Researcher: The target is large ribosomal subunit protein uL6 from Neisseria meningitidis serogroup C.

Target sequence: MSRVAKNPVTVPAGVEVKFGTEALVIKGKNGELSFPLHSDVAIEFNDGKLAFVANNSSKQANAMSGTARALVSNMVKGVSEGFEKRLQLIGVGYRAQAQGKILNLSLGFSHPIVYEMPEGVSVQTPSQTEIVLTGSDKQVVGQVAAEIRAFRAPEPYKGKGVRYVGEVVVMKEAKKK

Starting minibinder: ELDYYREFLKDLSPRQLEVFEDLYRRRRRRRGRPITTTTFFIIMMFVFMKSGDDFLPSDEELDAYIEETIRRLQ

In silico complex, binder last:
Amino acid sequence: MSRVAKNPVTVPAGVEVKFGTEALVIKGKNGELSFPLHSDVAIEFNDGKLAFVANNSSKQANAMSGTARALVSNMVKGVSEGFEKRLQLIGVGYRAQAQGKILNLSLGFSHPIVYEMPEGVSVQTPSQTEIVLTGSDKQVVGQVAAEIRAFRAPEPYKGKGVRYVGEVVVMKEAKKK
Amino acid sequence: ELDYYREFLKDLSPRQLEVFEDLYRRRRRRRGRPITTTTFFIIMMFVFMKSGDDFLPSDEELDAYIEETIRRLQ
Repeated sequence: MSRVAKNPVTVPAGVEVKFGTEALVIKGKNGELSFPLHSDVAIEFNDGKLAFVANNSSKQANAMSGTARALVSNMVKGVSEGFEKRLQLIGVGYRAQAQGKILNLSLGFSHPIVYEMPEGVSVQTPSQTEIVLTGSDKQVVGQVAAEIRAFRAPEPYKGKGVRYVGEVVVMKEAKKK
Repeated sequence: ELDYYREFLKDLSPRQLEVFEDLYRRRRRRRGRPITTTTFFIIMMFVFMKSGDDFLPSDEELDAYIEETIRRLQ
């Protein structure tokens, strides 16, 4: 019998799930996340797998069950393995230094930039030009990385700025003399 | 900014999508902090709860709903 929410989410060893009255709590070595329960979505845990079933045939229940499955899959991965984004600084004199939850940036402005990590995100600077962000919530890690990059996005002539490691920056040619 | 969630947005009607994006942007701008996965789903629940109505909540109503739901998760 085919149900909405497709394949169940496998819960690996080391990840615990707990059903409270209003939340599915997902706990692993990299933290704990809570997912709100909704009357249109049944969540069942059997044989190490979480199944997501729409409680009625409405479009809304189908959509919510599929969304819940995908989001919980990310949460399980986040608390077990974690999510990571790496940034690099390109430019003479550009520097980054992490001190606890504070990231200090020198990006060629008249003032330093001070960025405080939100809860659930850790920052490290393995070198003065590399930033590593980690956390259990994929969206939060991604948004923090985007905010840091936005302080000085790569410019199109020499690519100076903050970019994701592996990012391809489209360059413009310099005008001919 | 919504690229992580684009596949989930396919299931929203055009009106629901319009409302979701408005609420998401209002919450993001008002709080000045990243929208967590949990808050994303809470906003989606709100949109489905109100989708038959032709109204938008005030910022205070949206925040109250989100914060109350988060409180219940604790």

Modeller: All structures and effects on binding here are computed predictions, not laboratory measurements.

Researcher: Binder Pro34 sits in a loop against target Pro118, Val140 and Gln143. What does Pro34Ala do?

Modeller: Computed binding goes down sharply. Alanine keeps Val140 and Gln143 but loses Pro118. Proline's ring probably both fills this spot and stiffens the loop.

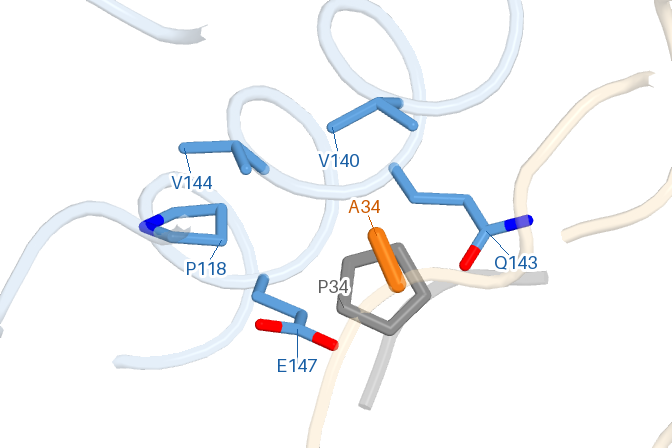
Pro34Ala near target Pro118, Val140 and Gln143, with the old side chain gray, the new one orange and target residues blue. Dashes in these pictures mark polar contacts in a single prediction; the description keeps to bonds found in a majority of the models.

Researcher: In the binder's first helix, Tyr5 touches target Leu71 and Gln139, hydrogen bonding to the latter. What about Tyr5His?

Modeller: Predicted binding is stronger, making this the current lead. Histidine gives up Leu71 but keeps the Gln139 bond, while binder Met44 gains target Ala63 and Met64, and binder Arg28 gains Gln143. The smaller ring may let the binder settle closer.

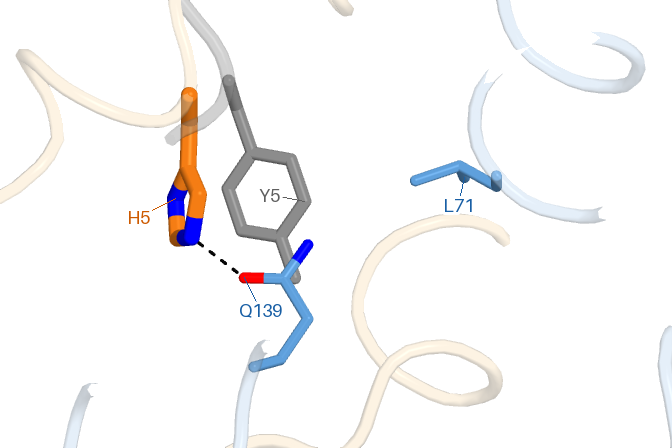
Tyr5His beside target Leu71 and Gln139.

Researcher: With His5 carried forward, how does Phe48Leu fare? That phenylalanine, in the binder's third helix, covers target Gln60, Ala63 and Met64.

Modeller: Computed binding goes down. Leucine misses Ala63, and binder Arg28 stops packing against target Gln143. A broad ring seems to cover this helical surface better.

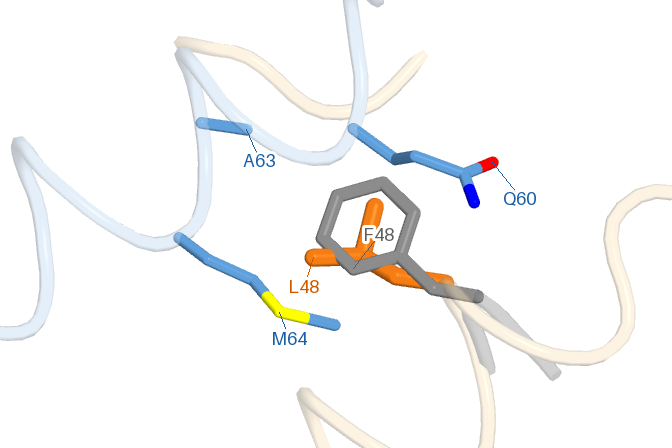
Phe48Leu with target Gln60, Ala63 and Met64.

Researcher: Thr37, early in that binder helix, nestles against target Leu71 and Met75 and hydrogen bonds to Asp137 through backbone and side chain. What happens with Thr37Arg?

Modeller: It is predicted to be very damaging, and the model finds no reliable binding arrangement. Arginine could in principle pair with aspartate, but is probably too long for this space.

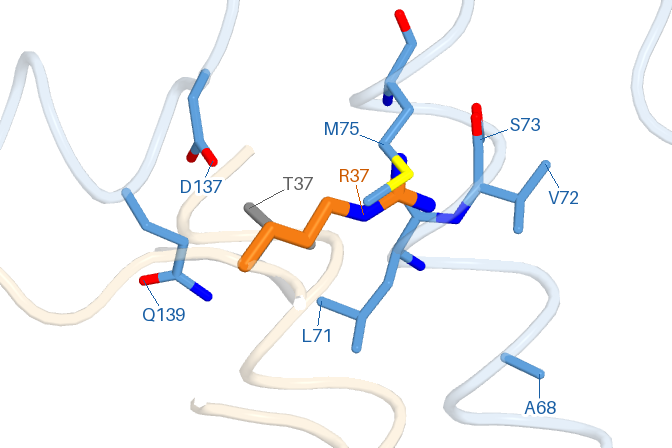
Thr37Arg overlaid on the earlier design's pose, near target Leu71, Met75 and Asp137.

Researcher: Binder Asp11, in a loop, rests on target Ala63. And Asp11Asn?

Modeller: Predicted binding is weaker. Asparagine still touches Ala63, though binder Met44 no longer does. The swap removes a charge, but the contacts don't clearly explain the decline.

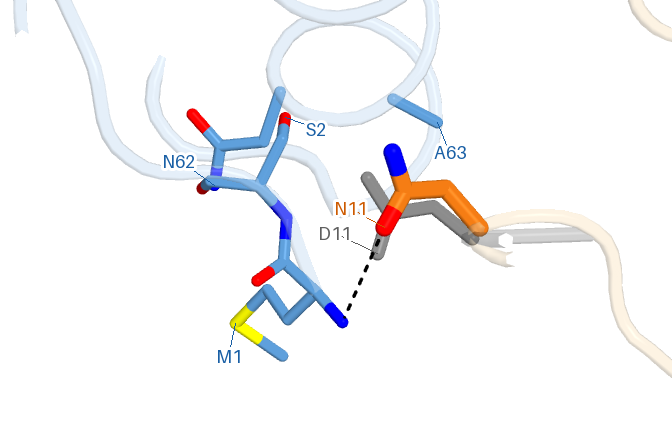
Asp11Asn near target Asn62 and Ala63.

Researcher: Thr38, in the binder's third helix, hydrogen bonds to the backbone of target Ser34 and touches Pro36. How about Thr38Ile?

Modeller: Computed binding drops steeply. Isoleucine only grazes those residues, and binder Met44 loses target Ala63 and Met64. Without a hydroxyl, it cannot bond to the target strand, which likely matters.

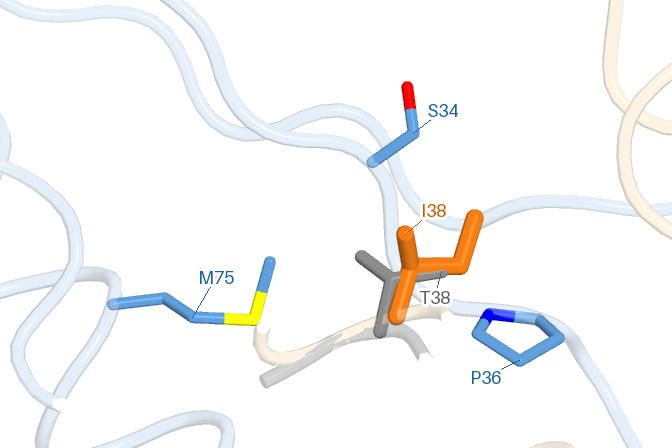
Thr38Ile beside target Ser34 and Pro36.

Researcher: Further along that helix, binder Met45 lies against target Pro36, His38 and Met64. What comes of Met45Gln?

Modeller: Predicted binding is much weaker. Glutamine retains only His38, and binder Met44 again loses target Ala63 and Met64. A polar amide seems poorly suited to this largely hydrophobic patch.

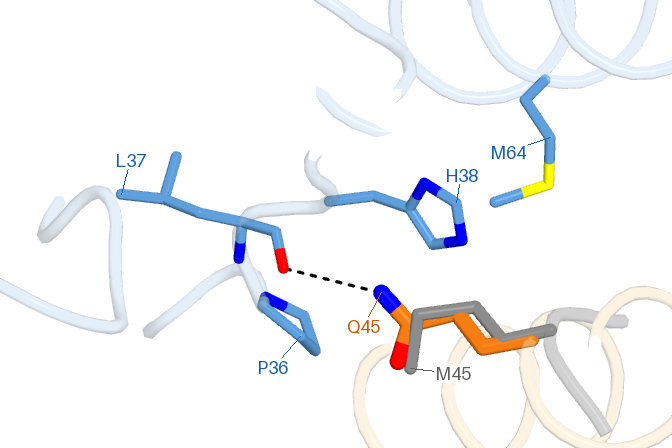
Met45Gln with target Pro36, His38 and Met64.

Researcher: Its binder neighbor Met44 spans target Ala63, Met64 and Thr67. What does Met44Gly do?

Modeller: Computed binding falls a long way. Glycine makes no lasting target contact, although binder Tyr4 picks up target Gly142. Removing the side chain presumably leaves a gap and may loosen the helix.

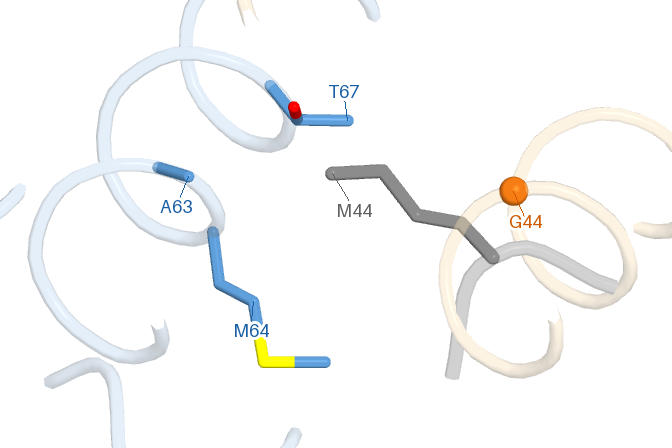
Met44Gly facing target Ala63, Met64 and Thr67.

Researcher: Binder Thr36, in the loop before that helix, leans on target Val140. And Thr36Asn?

Modeller: The swap is predicted to be damaging. Asparagine merely brushes target Asp137, Gln139 and Val140. Threonine's methyl group is probably a better partner for valine.

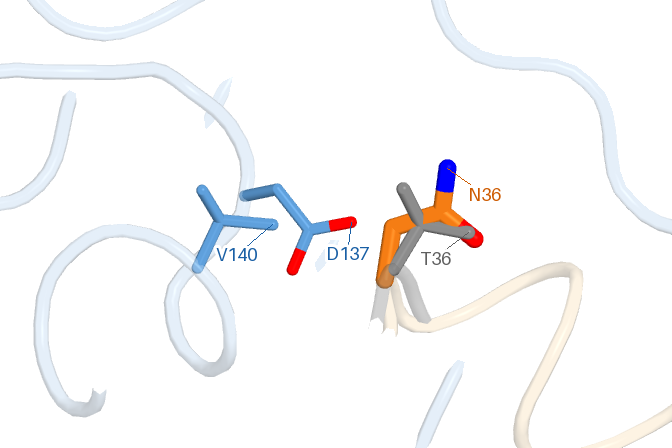
Thr36Asn near target Asp137 and Val140.

Researcher: Back at binder Met45, on target Pro36, His38 and Met64, what about Met45Glu?

Modeller: Predicted binding is far weaker, with no trustworthy placement of the binder. Burying a charge against proline and methionine is likely costly, consistent with the glutamine design.

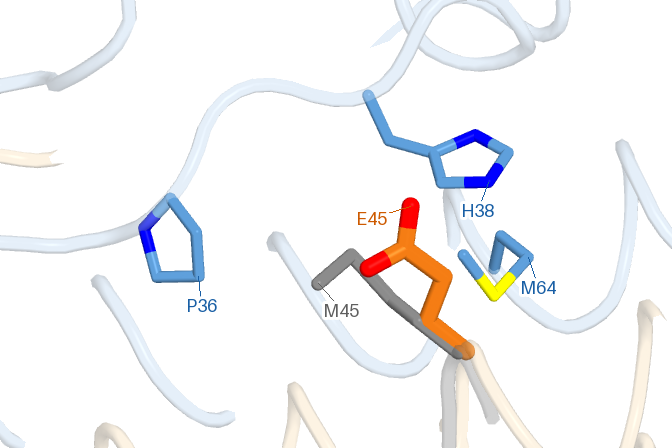
Met45Glu overlaid on the earlier design's pose, near target Pro36, His38 and Met64.

Researcher: Asp11Glu lengthens the binder side chain that touches target Ala63. How does that design fare?

Modeller: Computed binding goes down. The Ala63 contact persists, so the contacts offer no explanation. Since neither asparagine nor glutamate matches aspartate, its length and charge may both matter, perhaps for shaping the loop.

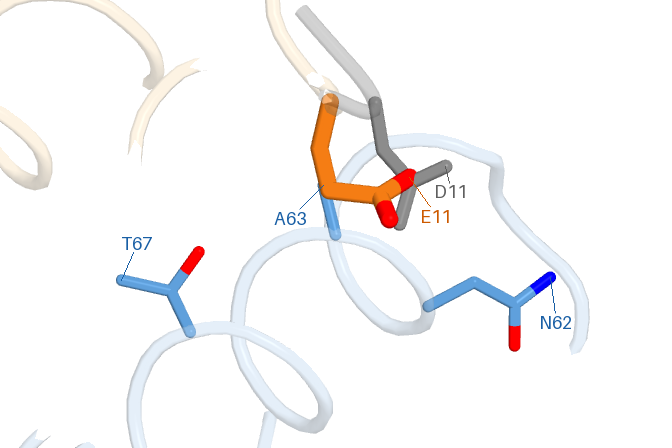
Asp11Glu near target Asn62, Ala63 and Thr67.

Researcher: What about Thr38Trp, replacing the binder threonine that bonds to target Ser34's backbone and touches Pro36?

Modeller: It is predicted to be highly damaging. Tryptophan reaches target Ala23, Ser34, Phe35 and Pro36, but the hydrogen bond disappears. Binder Ile42 gains target Pro36 as binder Leu73 loses it, and Met44 leaves target Ala63 and Met64. As with isoleucine, bulk apparently cannot replace the hydroxyl.

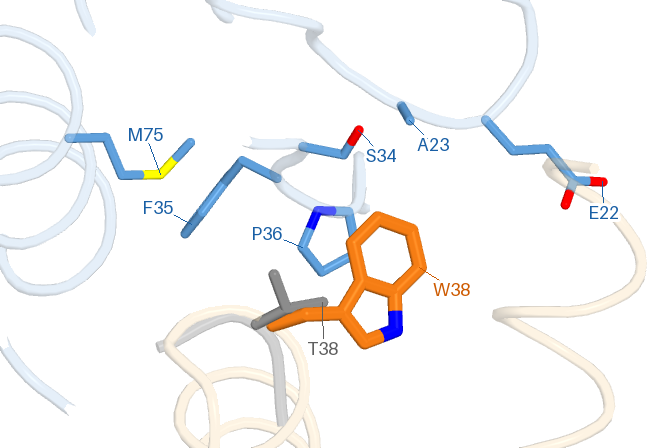
Thr38Trp with target Ala23, Ser34, Phe35 and Pro36.

Researcher: And Thr37Leu, where the binder's threonine touches target Leu71 and Met75 and bonds to Asp137?

Modeller: Predicted binding is much weaker. Leucine touches Met75 and Asp137 but loses Leu71 and the hydrogen bonds, and contacts shift along the binder's first and third helices. Taken with arginine, this suggests the site needs something small that can bond to Asp137.

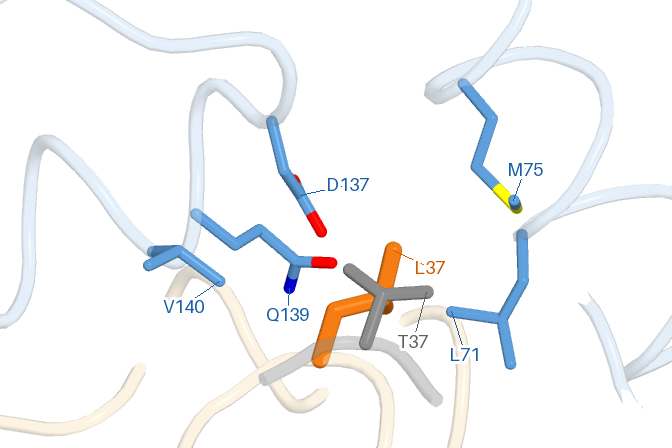
Thr37Leu among target Leu71, Met75 and Asp137.

Researcher: Returning to binder Pro34, against target Pro118, Val140 and Gln143, what does Pro34Val give?

Modeller: Computed binding plunges, and no dependable complex emerges. Valine is close to proline in size, so the ring's hold on the backbone may be what counts.

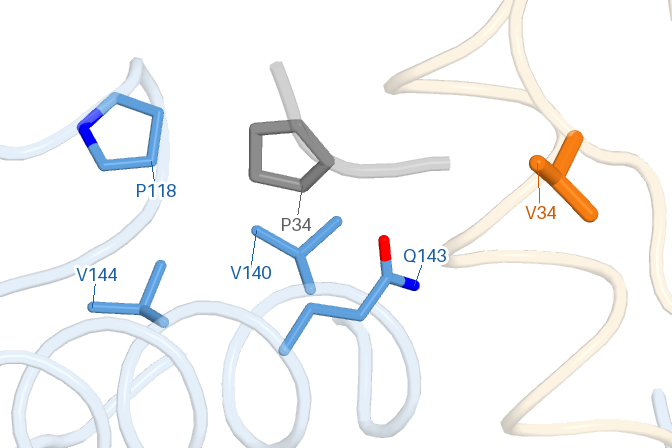
Pro34Val overlaid on the earlier design's pose, near target Pro118, Val140 and Gln143.

Researcher: In the binder's fourth helix, Leu73 contacts target Glu22, Ala23 and Pro36. What happens with Leu73Met?

Modeller: Computed binding goes up, and this becomes the current lead. Methionine trades Glu22 for target Ser34 and Phe35, while binder Ile42 gains target Pro36. The flexible, unbranched chain probably lies more snugly across these strands.

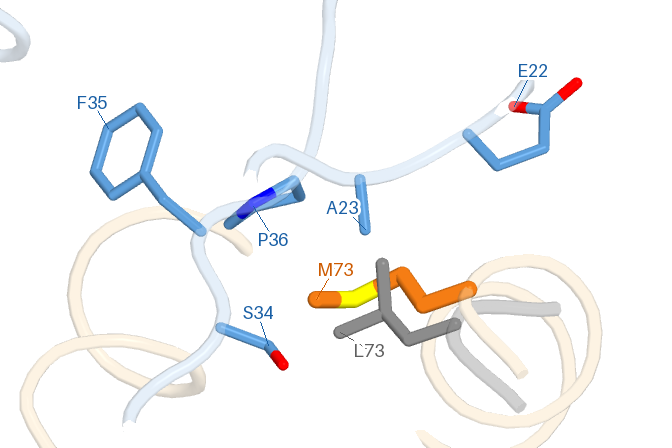
Leu73Met with target Glu22, Ala23, Ser34, Phe35 and Pro36.

Researcher: With His5 and Met73 in place, how does Pro34Phe do at the binder position touching target Pro118, Val140 and Gln143?

Modeller: Predicted binding is far weaker. Phenylalanine leaves Val140 for target Val144 and Glu147, and binder Arg33 forms a salt bridge with Glu147. However, binder Tyr24 and Arg28 lose target Gln143. Once more, the loop seems to depend on proline's shape.

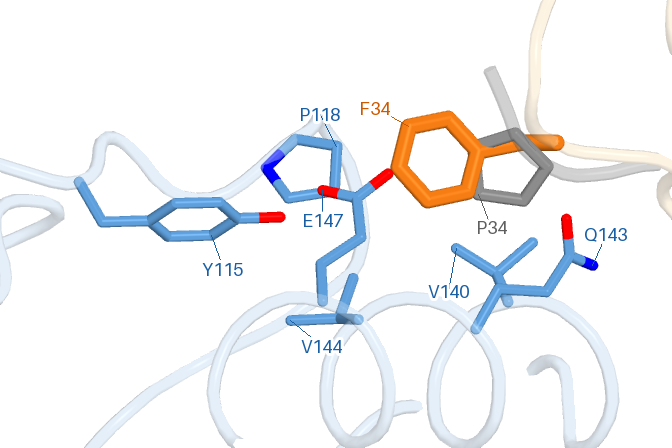
Pro34Phe near target Pro118, Val140, Gln143, Val144 and Glu147.

Researcher: In the current lead, binder Met45 touches target Pro36 and His38. What about Met45Trp?

Modeller: That is predicted to be severely damaging, leaving the binder's position uncertain. The rigid rings are probably too bulky. Given the glutamine and glutamate designs, the site appears to need a side chain both slender and nonpolar.

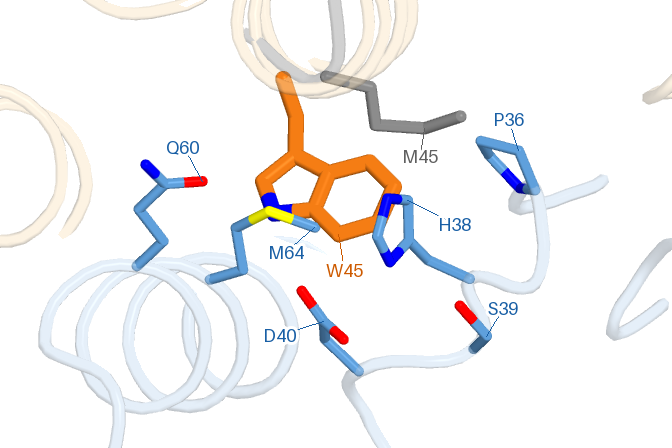
Met45Trp overlaid on the earlier design's pose, near target Pro36, His38 and Met64.

Researcher: Arg28, in the binder's second helix, touches target Gln143 and forms a salt bridge with Glu147. And Arg28Tyr?

Modeller: The swap is predicted to be tolerated, with binding about unchanged, so the current lead keeps arginine. Tyrosine touches both residues and hydrogen bonds to Glu147, while binder Tyr24 loses its bond to Gln143. The new interactions may roughly offset the lost ones.

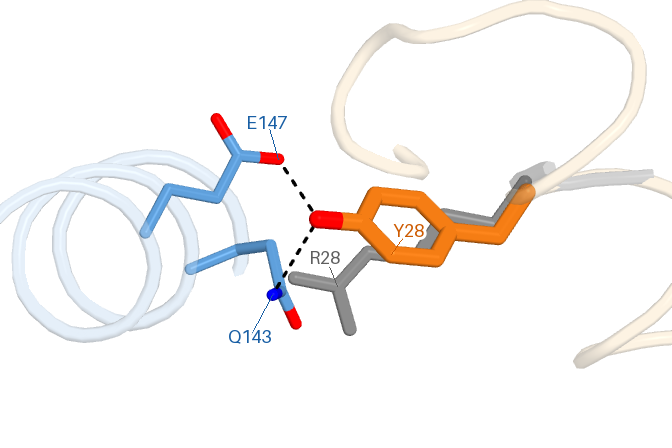
Arg28Tyr beside target Gln143 and Glu147.

Researcher: Which design is best overall?

Modeller: Tyr5His/Leu73Met, whose predicted binding is much stronger than the starting design's, with a confidently modelled interface.

Final sequence: ELDYHREFLKDLSPRQLEVFEDLYRRRRRRRGRPITTTTFFIIMMFVFMKSGDDFLPSDEELDAYIEETIRRMQ

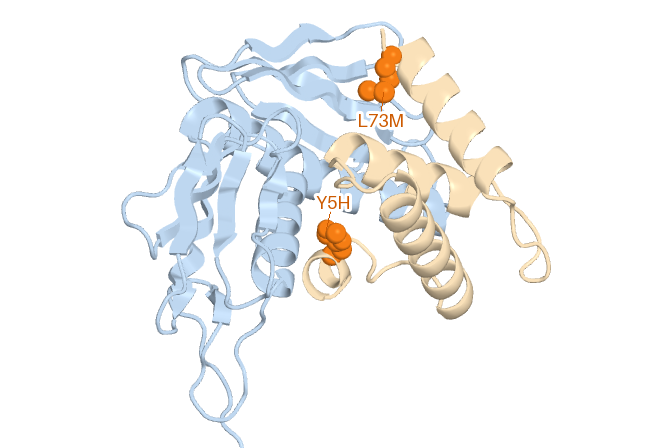
The final complex, with the target pale blue, the binder pale orange and the side chains changed by Tyr5His/Leu73Met as orange spheres.

Researcher: What does this target want from a binder?

Modeller: The predictions favor a hydrophobic helix face, with binder Met44, Met45 and Phe48 covering target Pro36, His38 and the helix around Met64. Binder Phe41 sits centrally there, though no swap tests it. They also favor small hydrogen-bonding anchors, binder Thr37 to target Asp137 and binder Thr38 to target Ser34, preceded by a loop with Pro34 and Thr36 against target Val140.

Around this core, the binder does best with histidine at 5, aspartate at 11 and methionine at 73, while position 28 accepts arginine or tyrosine. The predictions argue against replacing the proline, enlarging the threonine anchors, trimming positions 44 or 48, or putting polar or bulky groups at 45. Touching more target residues does not by itself improve predicted binding.